Engineer: A phenylalanine sits in a loop of the target, between a glycine and an alanine. What surrounds it?

Analyst: The loop also carries a histidine and arginines, and nearby strands offer both hydrophobic and charged side chains. The target is a DUF2203 family protein from Chloroflexota. Every structure and binding change here is a computed prediction, unconfirmed by measurement.

Engineer: The target sequence is MERRQFTLDEANALVPWLEETFQRLANMRREQTDAQSRLDELLEHRGSNGSSSSNETMQQAQGNVDRLARLMEEGFQDILAEGIIVRDVATGLVDFPSQREGREVFLCWIRGEEPIDFWHETNRGFAHRQPL

Our first parent, a 94-residue minibinder, is SSDLSEAFFGKDDPEVKEAYKVVEEAAEKDPDVKKALDELKAVVAKGPKVEFGDVFHAIIQMARLAGKAGDEKLIDALETLEFRAEELQAKAQQ

Folding the sequences together gives this model.
């Protein structure tokens, strides 16, 4: 099966959804960082193995870290399911396969840009992107 | 360990080593490139604690500057570093 090819209009239509999705991922990463800090504090401050309340609190902190990791993976997979190539999740850099003058290229987008204004050859990266 | 730092700057890869030299030369001439390169060096120096999003951010900053300047030599070098960062990120996730 051939990978999905986007027109510029199709890719632009997904930009608001990508912004929302990357915002959600960024929020979950911050929440996961907080959950990890909580777990680290519990491990550093309380080595007690005799308290069931302490054990339950550490299990909840670990569970939050794991749940957020799973949710972030699901959000990432939602982007992949559209046929979008994710270059870097943290910066929100993606490529959309597209056609230009009879050959495949990538429409290049990074979080915060609107509309999509750039493309590059499939064997090039962000540094070589060209204006549309 | 500093293995990721040495790998990123091309100890084992002549193309990456040459790309890094091109970026250093550009940084000598452009204080904005120098600032972004210093940021990249600081991020990579974290070793196992490196956040690759910060690596890409620093490379992207320099790529925007290179594009504005029309500096094709610097653009080529930054693409080499971009692909190296992707390669090293993939290895770190194994």
């Amino acid at each position: 099966m051939e990978r999905r090819q986007f027109t510029l209009d199709e890719a632009n239509a997904l930009v608001p959804w990508l912004e929302e999705t990357f915002q959600r991922l960024a929020n979950m990463r911050r929440e996961q960082t907080d959950a990890q800090s909580r777990l680290d504090e519990l491990l550093e401050h309380r080595g007690s193995n005799g308290s069931s309340s302490s054990n339950e609190t550490m299990q909840q902190a670990q569970g939050n870290v794991d749940r957020l990791a799973r949710l972030m993976e699901e959000g990432f997979q939602d982007i992949l399911a559209e046929g979008i190539i994710v270059r870097d999740v943290a910066t929100g850099l993606v490529d959309f396969p597209s056609q230009r003058e009879g050959r495949e290229v990538f429409l290049c987008w990074i979080r915060g840009e609107e509309p999509i204004d750039f493309w590059h050859e499939t064997n090039r990266g962000f540094a070589h992107r060209q204006p549309l | 360990s500093s293995d990721l730092s040495e790998a990123f700057f091309g100890k084992d890869d002549p193309e990456v080593k040459e790309a890094y030299k091109v970026v250093e030369e550009a940084a000598e001439k452009d204080p904005d490139v120098k600032k972004a390169l210093d940021e990249l060096k600081a991020v990579v120096a974290k070793g196992p604690k490196v956040e690759f999003g910060d690596v890409f951010h620093a490379i992207i900053q320099m790529a925007r500057l290179a594009g504005k300047a029309g500096d094709e030599k610097l653009i080529d070098a930054l693409e080499t570093l971009e692909f190296r960062a992707e390669e090293l990120q993939a290895k770190a996730q194994q």

How do they meet?

Analyst: Through binder helices 4 and 5, largely around that phenylalanine, the target's Phe126. Each mutant is compared with the parent, the best design so far.

Engineer: Does p.Ala63Thr+p.Arg64Trp+p.Glu82Arg+p.Glu86Lys bring about stronger binding than the parent's?

Analyst: No, predicted binding weakens sharply, and no reliable complex emerges. In the parent, Ala63 and Arg64 lie against the target's Phe126, Arg64 pairs with its Glu113, and Glu82 and Glu86 pair with its Arg87. Reversing both acids probably repels Arg87, but the blame can't be assigned to one change.

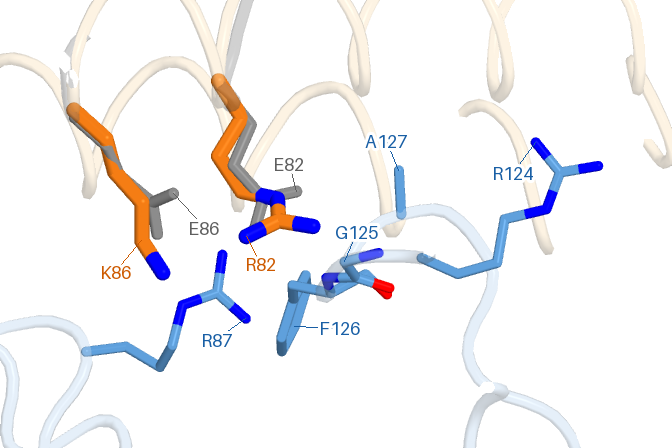
The p.Glu82Arg and p.Glu86Lys changes are overlaid on the parent's pose near target Arg87 and Phe126, with old side chains gray, new ones orange and target residues blue. In every panel, a dashed line is a polar contact in that particular model; the discussion ignores those that don't recur across predictions.

Engineer: p.Gly67Leu: good idea or bad idea for binding?

Analyst: Bad idea in this parent; predicted binding drops steeply. Gly67, on helix 4, has no lasting contact with the target, and with leucine the binder can't be placed reliably. Perhaps the surrounding residues leave no room for a side chain.

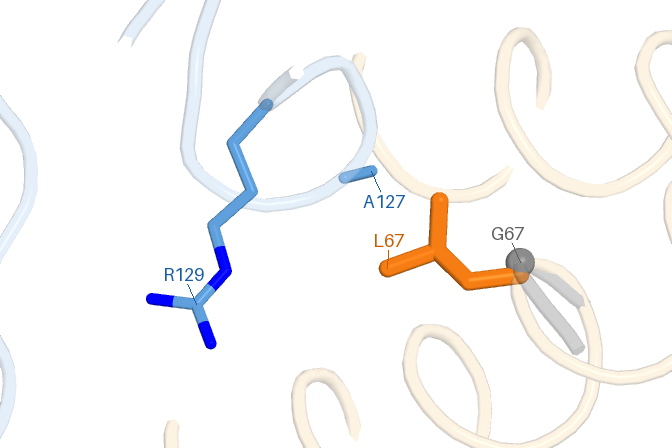
The p.Gly67Leu change is overlaid on the parent's pose beside target Ala127 and Arg129.

Engineer: Tell me what p.Ile60Phe does to affinity for the target.

Analyst: Lowers it greatly, by prediction. Ile60, on helix 4, nestles against the target's Ile110 and Phe126, while the mutant has no trustworthy docking. A ring suits that hydrophobic patch chemically, so its shape may be the trouble in this arrangement.

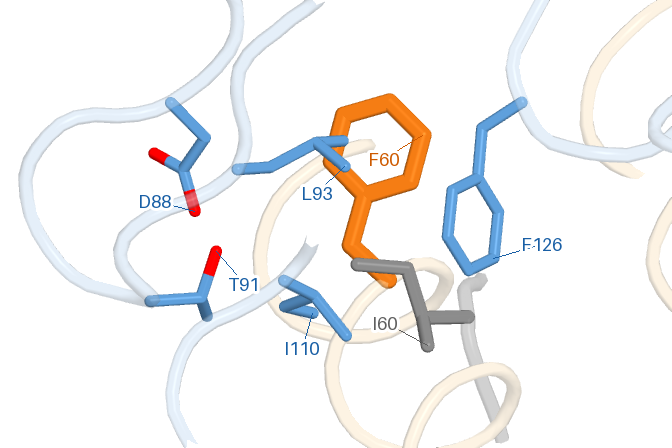
The p.Ile60Phe change is shown among target Leu93, Ile110 and Phe126.

Engineer: Does the smaller p.Gly67Ser strengthen binding?

Analyst: No, modelled binding is far weaker. Neither glycine nor serine holds a contact with the target, so the contacts don't explain the loss.

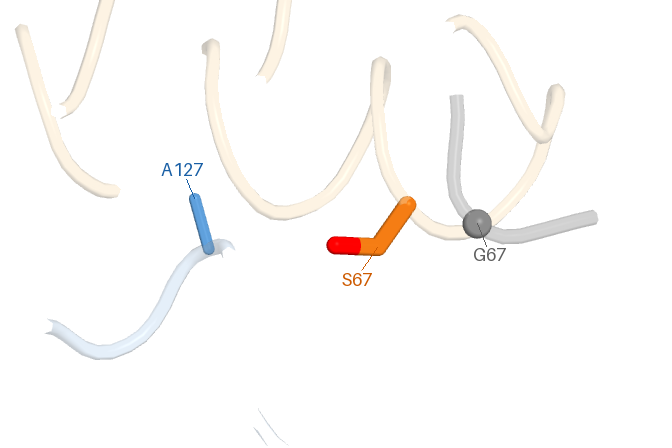
The p.Gly67Ser change is shown near target Ala127.

Engineer: Is p.Arg64Glu+p.Glu79Asp+p.Phe83Asn+p.Gln89Arg a good idea or a bad one?

Analyst: Bad; predicted binding falls heavily, leaving no credible complex. Arg64 gives up the charge that pairs with the target's Glu113, and Phe83 the ring that covers its Arg124 and Gly125. Glu79, which grips that same loop, is shortened, while Gln89 was only grazing the target. Their effects can't be separated here.

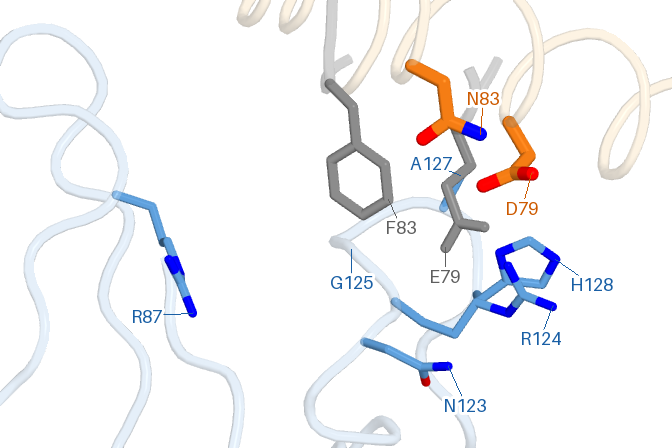
The p.Glu79Asp and p.Phe83Asn changes are shown near target Arg124, Gly125 and His128.

Engineer: What does p.Thr80Val do to affinity?

Analyst: Leaves the predicted affinity about unchanged, so the parent stays. Position 80 is on helix 5, but neither residue keeps contact with the target, which probably makes trading a hydroxyl for a methyl unimportant.

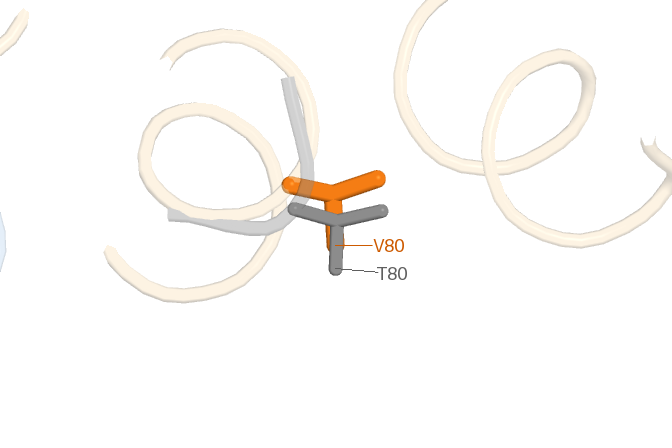
The p.Thr80Val change is shown with no target residue close enough to draw.

Engineer: Does p.Arg64Glu alone give stronger binding?

Analyst: No, computed binding is much weaker, with no dependable pose. Arg64 sits near the target's Arg129, so an acid might seem attractive. But it also rests on Phe126 and forms a salt bridge with Glu113, and replacing that bridge with repulsion probably costs more than any relief gained.

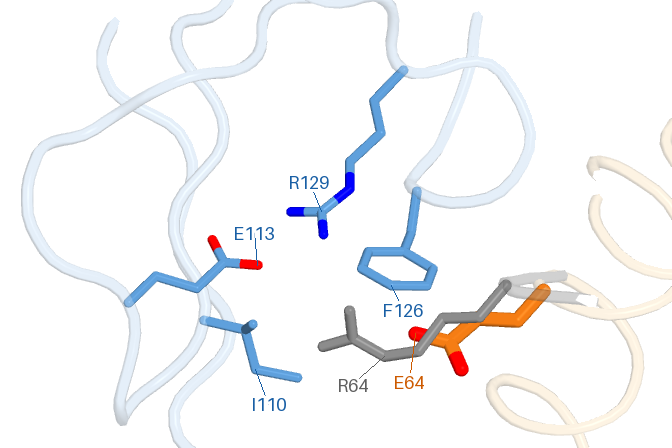
The p.Arg64Glu change is shown near target Glu113, Phe126 and Arg129.

Engineer: p.Ile60Phe+p.Gly67Leu+p.Ile75Ser+p.Glu79Asp: good or bad for binding?

Analyst: Good; predicted affinity rises, and this becomes the parent. Phe60 keeps the target's Phe126 and trades Ile110 for Asp88 and Leu93. Leu67 now reaches Phe126 and Ala127. On helix 5, Ser75 touches His128, where isoleucine also touched Ala127. Asp79 keeps the salt bridge to Arg124 and the hydrogen bonds to His128 and the Gly125 backbone. Elsewhere, the binder's His57 gains the target's Asp88 and Ala90, while Phe56 and Ala63 lose their packing.

Phe60 and Leu67 each fared badly alone, so context matters. Smaller residues at 75 and 79 may make room for the larger ones, though no single change earns the credit.

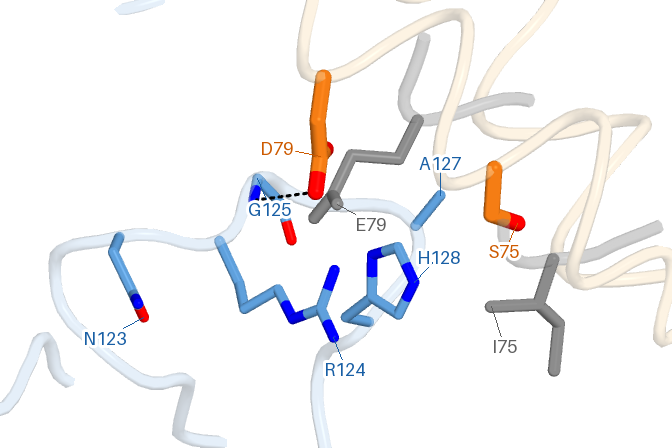
The p.Glu79Asp and p.Ile75Ser changes are shown beside target Arg124, Gly125, Ala127 and His128.

Engineer: Tell me what p.Ala63Tyr does to affinity.

Analyst: Lowers it, in the model. Ala63 only brushes the target's Phe126 and Ala127, whereas tyrosine presses against both and Gly125. However, the binder's Arg64 loses its packing against Phe126, and Phe83 against Arg124. The bulky ring seems to gain contact at the expense of other residues.

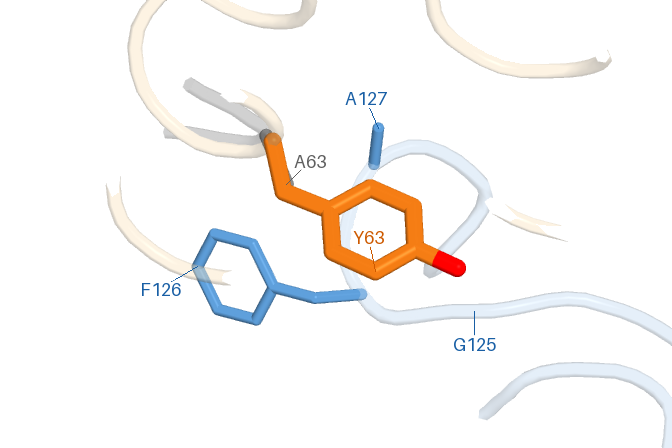
The p.Ala63Tyr change is shown against target Gly125, Phe126 and Ala127.

Engineer: Does p.Phe56Leu+p.Asp76Gly+p.Glu82Lys+p.Phe83Leu bind more strongly than the parent?

Analyst: No, expected binding weakens greatly, and the docking becomes uncertain. In this parent, Asp76 pairs with the target's Arg124 and hydrogen-bonds to His128, Phe83 leans on Asn123 and Arg124, and Phe56 and Glu82 skim Arg87. Glycine removes those polar links and may loosen the helix, but any of the changes could contribute.

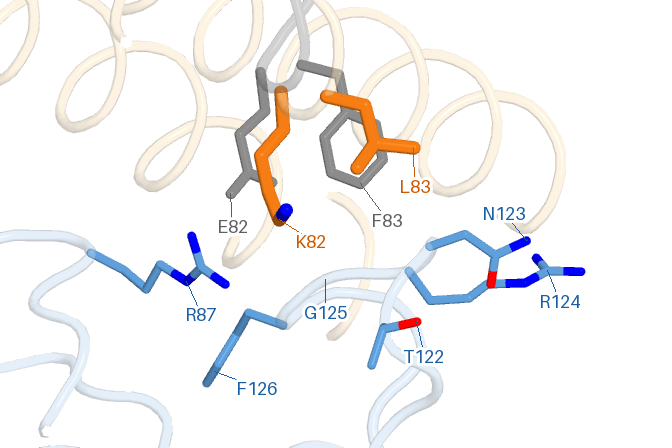
The p.Phe83Leu and p.Glu82Lys changes are shown near target Arg87, Asn123 and Arg124.

Engineer: Good idea or bad idea: p.Ser75Asp?

Analyst: Bad idea; predicted binding drops a long way, without a convincing pose. Ser75 fits against the target's His128. Aspartate may be costly to shield from water there, and it adds negative charge near the binder's own Asp76 and Asp79.

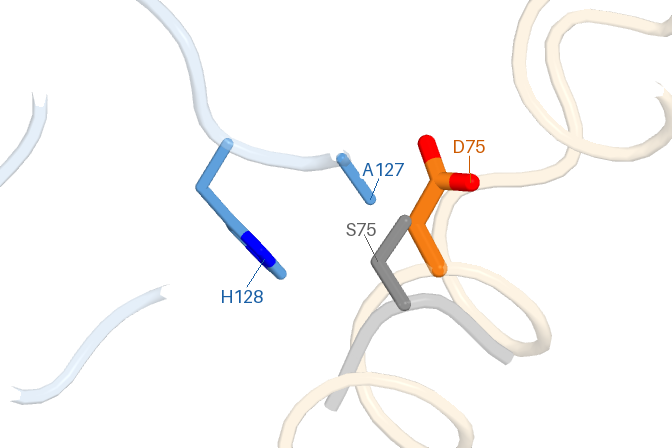
The p.Ser75Asp change is shown beside target Ala127 and His128.

Engineer: What does going back with p.Asp79Glu do to affinity?

Analyst: Lowers it, as computed. Both acids hold the target's Arg124 and Gly125 backbone, but glutamate lies against His128 without aspartate's hydrogen bond. New contacts from the binder's Ala63 and Ser75 don't make up the difference. Glutamate made that bond in the starting design, so the shorter reach apparently suits this remodelled interface.

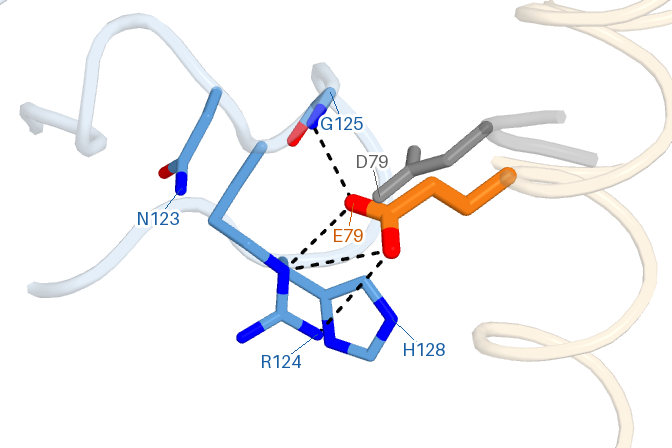
The p.Asp79Glu change is shown near target Arg124, Gly125 and His128.

Engineer: Does p.Glu82Lys by itself strengthen binding?

Analyst: No, predicted binding weakens. Glu82 makes only glancing contact with the target's Arg87 and Gly125 here, but lysine brings a positive charge close to Arg87. The binder's His57 also loses touch with Ala90. Charge seems to matter even where direct contact is light.

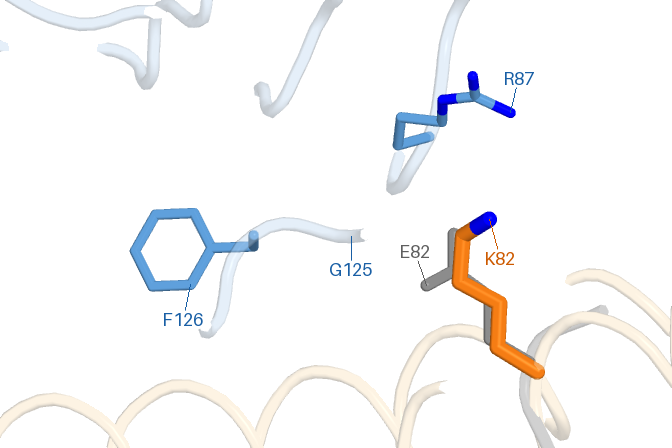
The p.Glu82Lys change is shown near target Arg87, Gly125 and Phe126.

Engineer: And p.His57Arg, good idea or bad?

Analyst: Good idea; modelled affinity rises, making this the parent. His57, on helix 4, hydrogen-bonded to the target's Asp88 and touched Ala90. Arginine instead hydrogen-bonds to the Ala90 backbone and lies along Thr91. The binder's Phe56 and Ala63 regain their packing, while Phe60 leaves Asp88 and Leu67 leaves Phe126. The longer side chain may let the helix settle more favorably.

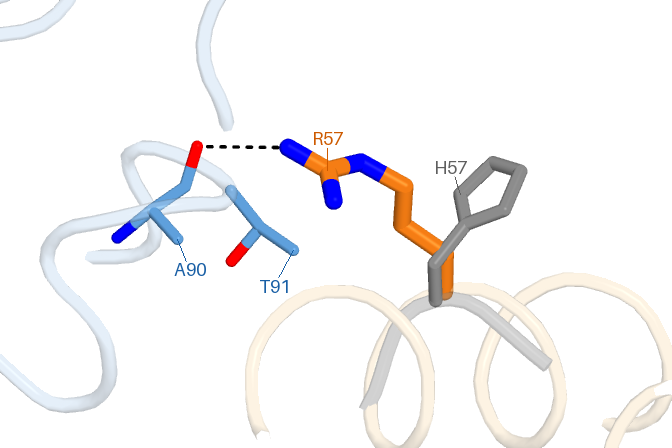
The p.His57Arg change is shown by target Ala90 and Thr91, with the old binder overlaid on the new pose.

Engineer: Tell me what restoring isoleucine with p.Ser75Ile does to affinity.

Analyst: Lowers it drastically, by prediction, and no reliable complex remains. Ser75 now hydrogen-bonds to the backbone of the target's Ala127 and fits against Ala127 and His128. Isoleucine has no hydroxyl to offer. It was accommodated in the starting design, alongside Gly67, so it may now crowd Leu67.

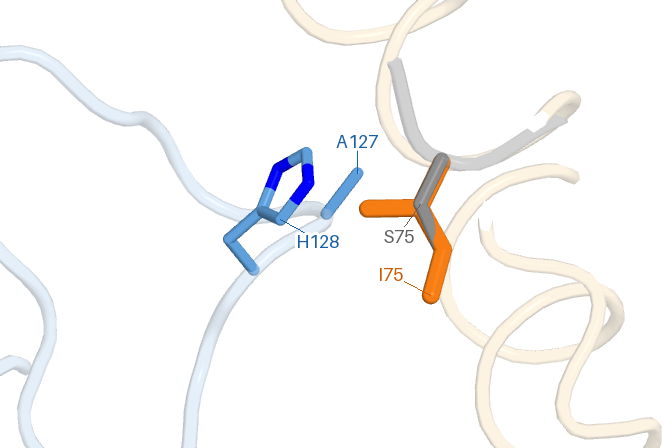
The p.Ser75Ile change is overlaid on the parent's pose beside target Ala127 and His128.

Engineer: Does p.Gln89Arg bring about stronger binding than the parent's?

Analyst: Yes, stronger binding is predicted, and the change is kept. Gln89, on helix 5, hardly reaches the target's Asp88. Arginine forms a salt bridge with it and a hydrogen bond to the Arg87 backbone, so length and charge both seem useful. Its earlier appearance in a losing combination concealed that potential.

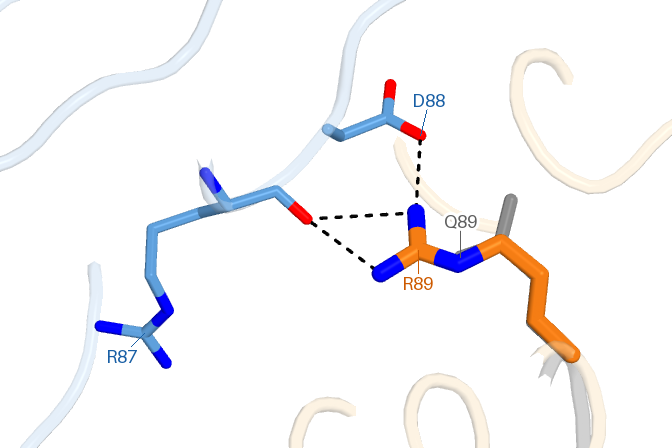
The p.Gln89Arg change is shown next to target Arg87 and Asp88.

Engineer: Which design is best overall?

Analyst: That last one, carrying p.His57Arg+p.Ile60Phe+p.Gly67Leu+p.Ile75Ser+p.Glu79Asp+p.Gln89Arg. It is predicted to bind far better than the starting design, with a confidently modelled interface.

Its sequence is SSDLSEAFFGKDDPEVKEAYKVVEEAAEKDPDVKKALDELKAVVAKGPKVEFGDVFRAIFQMARLALKAGDEKLSDALDTLEFRAEELRAKAQQ

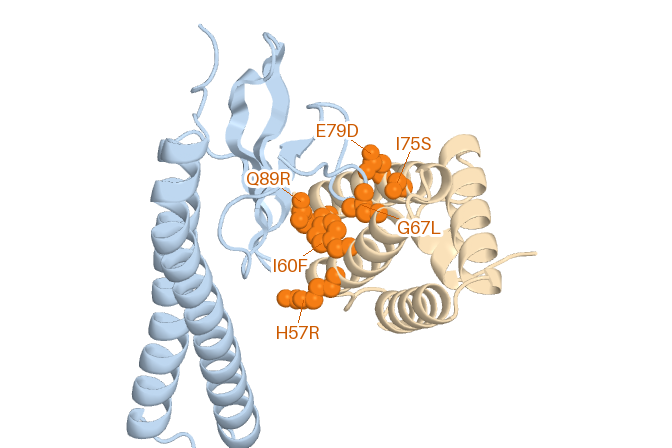
The whole final complex is shown with the target pale blue, the binder pale orange and side chains that differ from the start as orange spheres.

Engineer: So what does this target want from a binder?

Analyst: The predictions favor hydrophobic cover around the target's Phe126. The binder's Phe60 meets it along with Thr91, Leu93 and Ile110, a small Ala63 sits close against it, and Leu67 covers Ala127 and His128. Phe60 and Leu67 are favored only as a package with small, neutral Ser75 and short, acidic Asp79, which hydrogen-bond to the loop's backbone. Phe83 adds a ring over the target's Arg124 and Gly125.

Around that center, they favor matched charges: binder acids at 76 for Arg124 and at 82 and 86 for Arg87, and binder arginines at 64 for Glu113 and at 89 for Asp88. Arg57 reaches the target's Ala90 backbone, and Glu51, never varied, pairs with its Arg29.

They argue against reversing the charge at binder positions 64 or 82, a bulky ring at 63, aspartate or isoleucine at 75 in the remodelled interface, and enlarging 60 or 67 without the accompanying changes.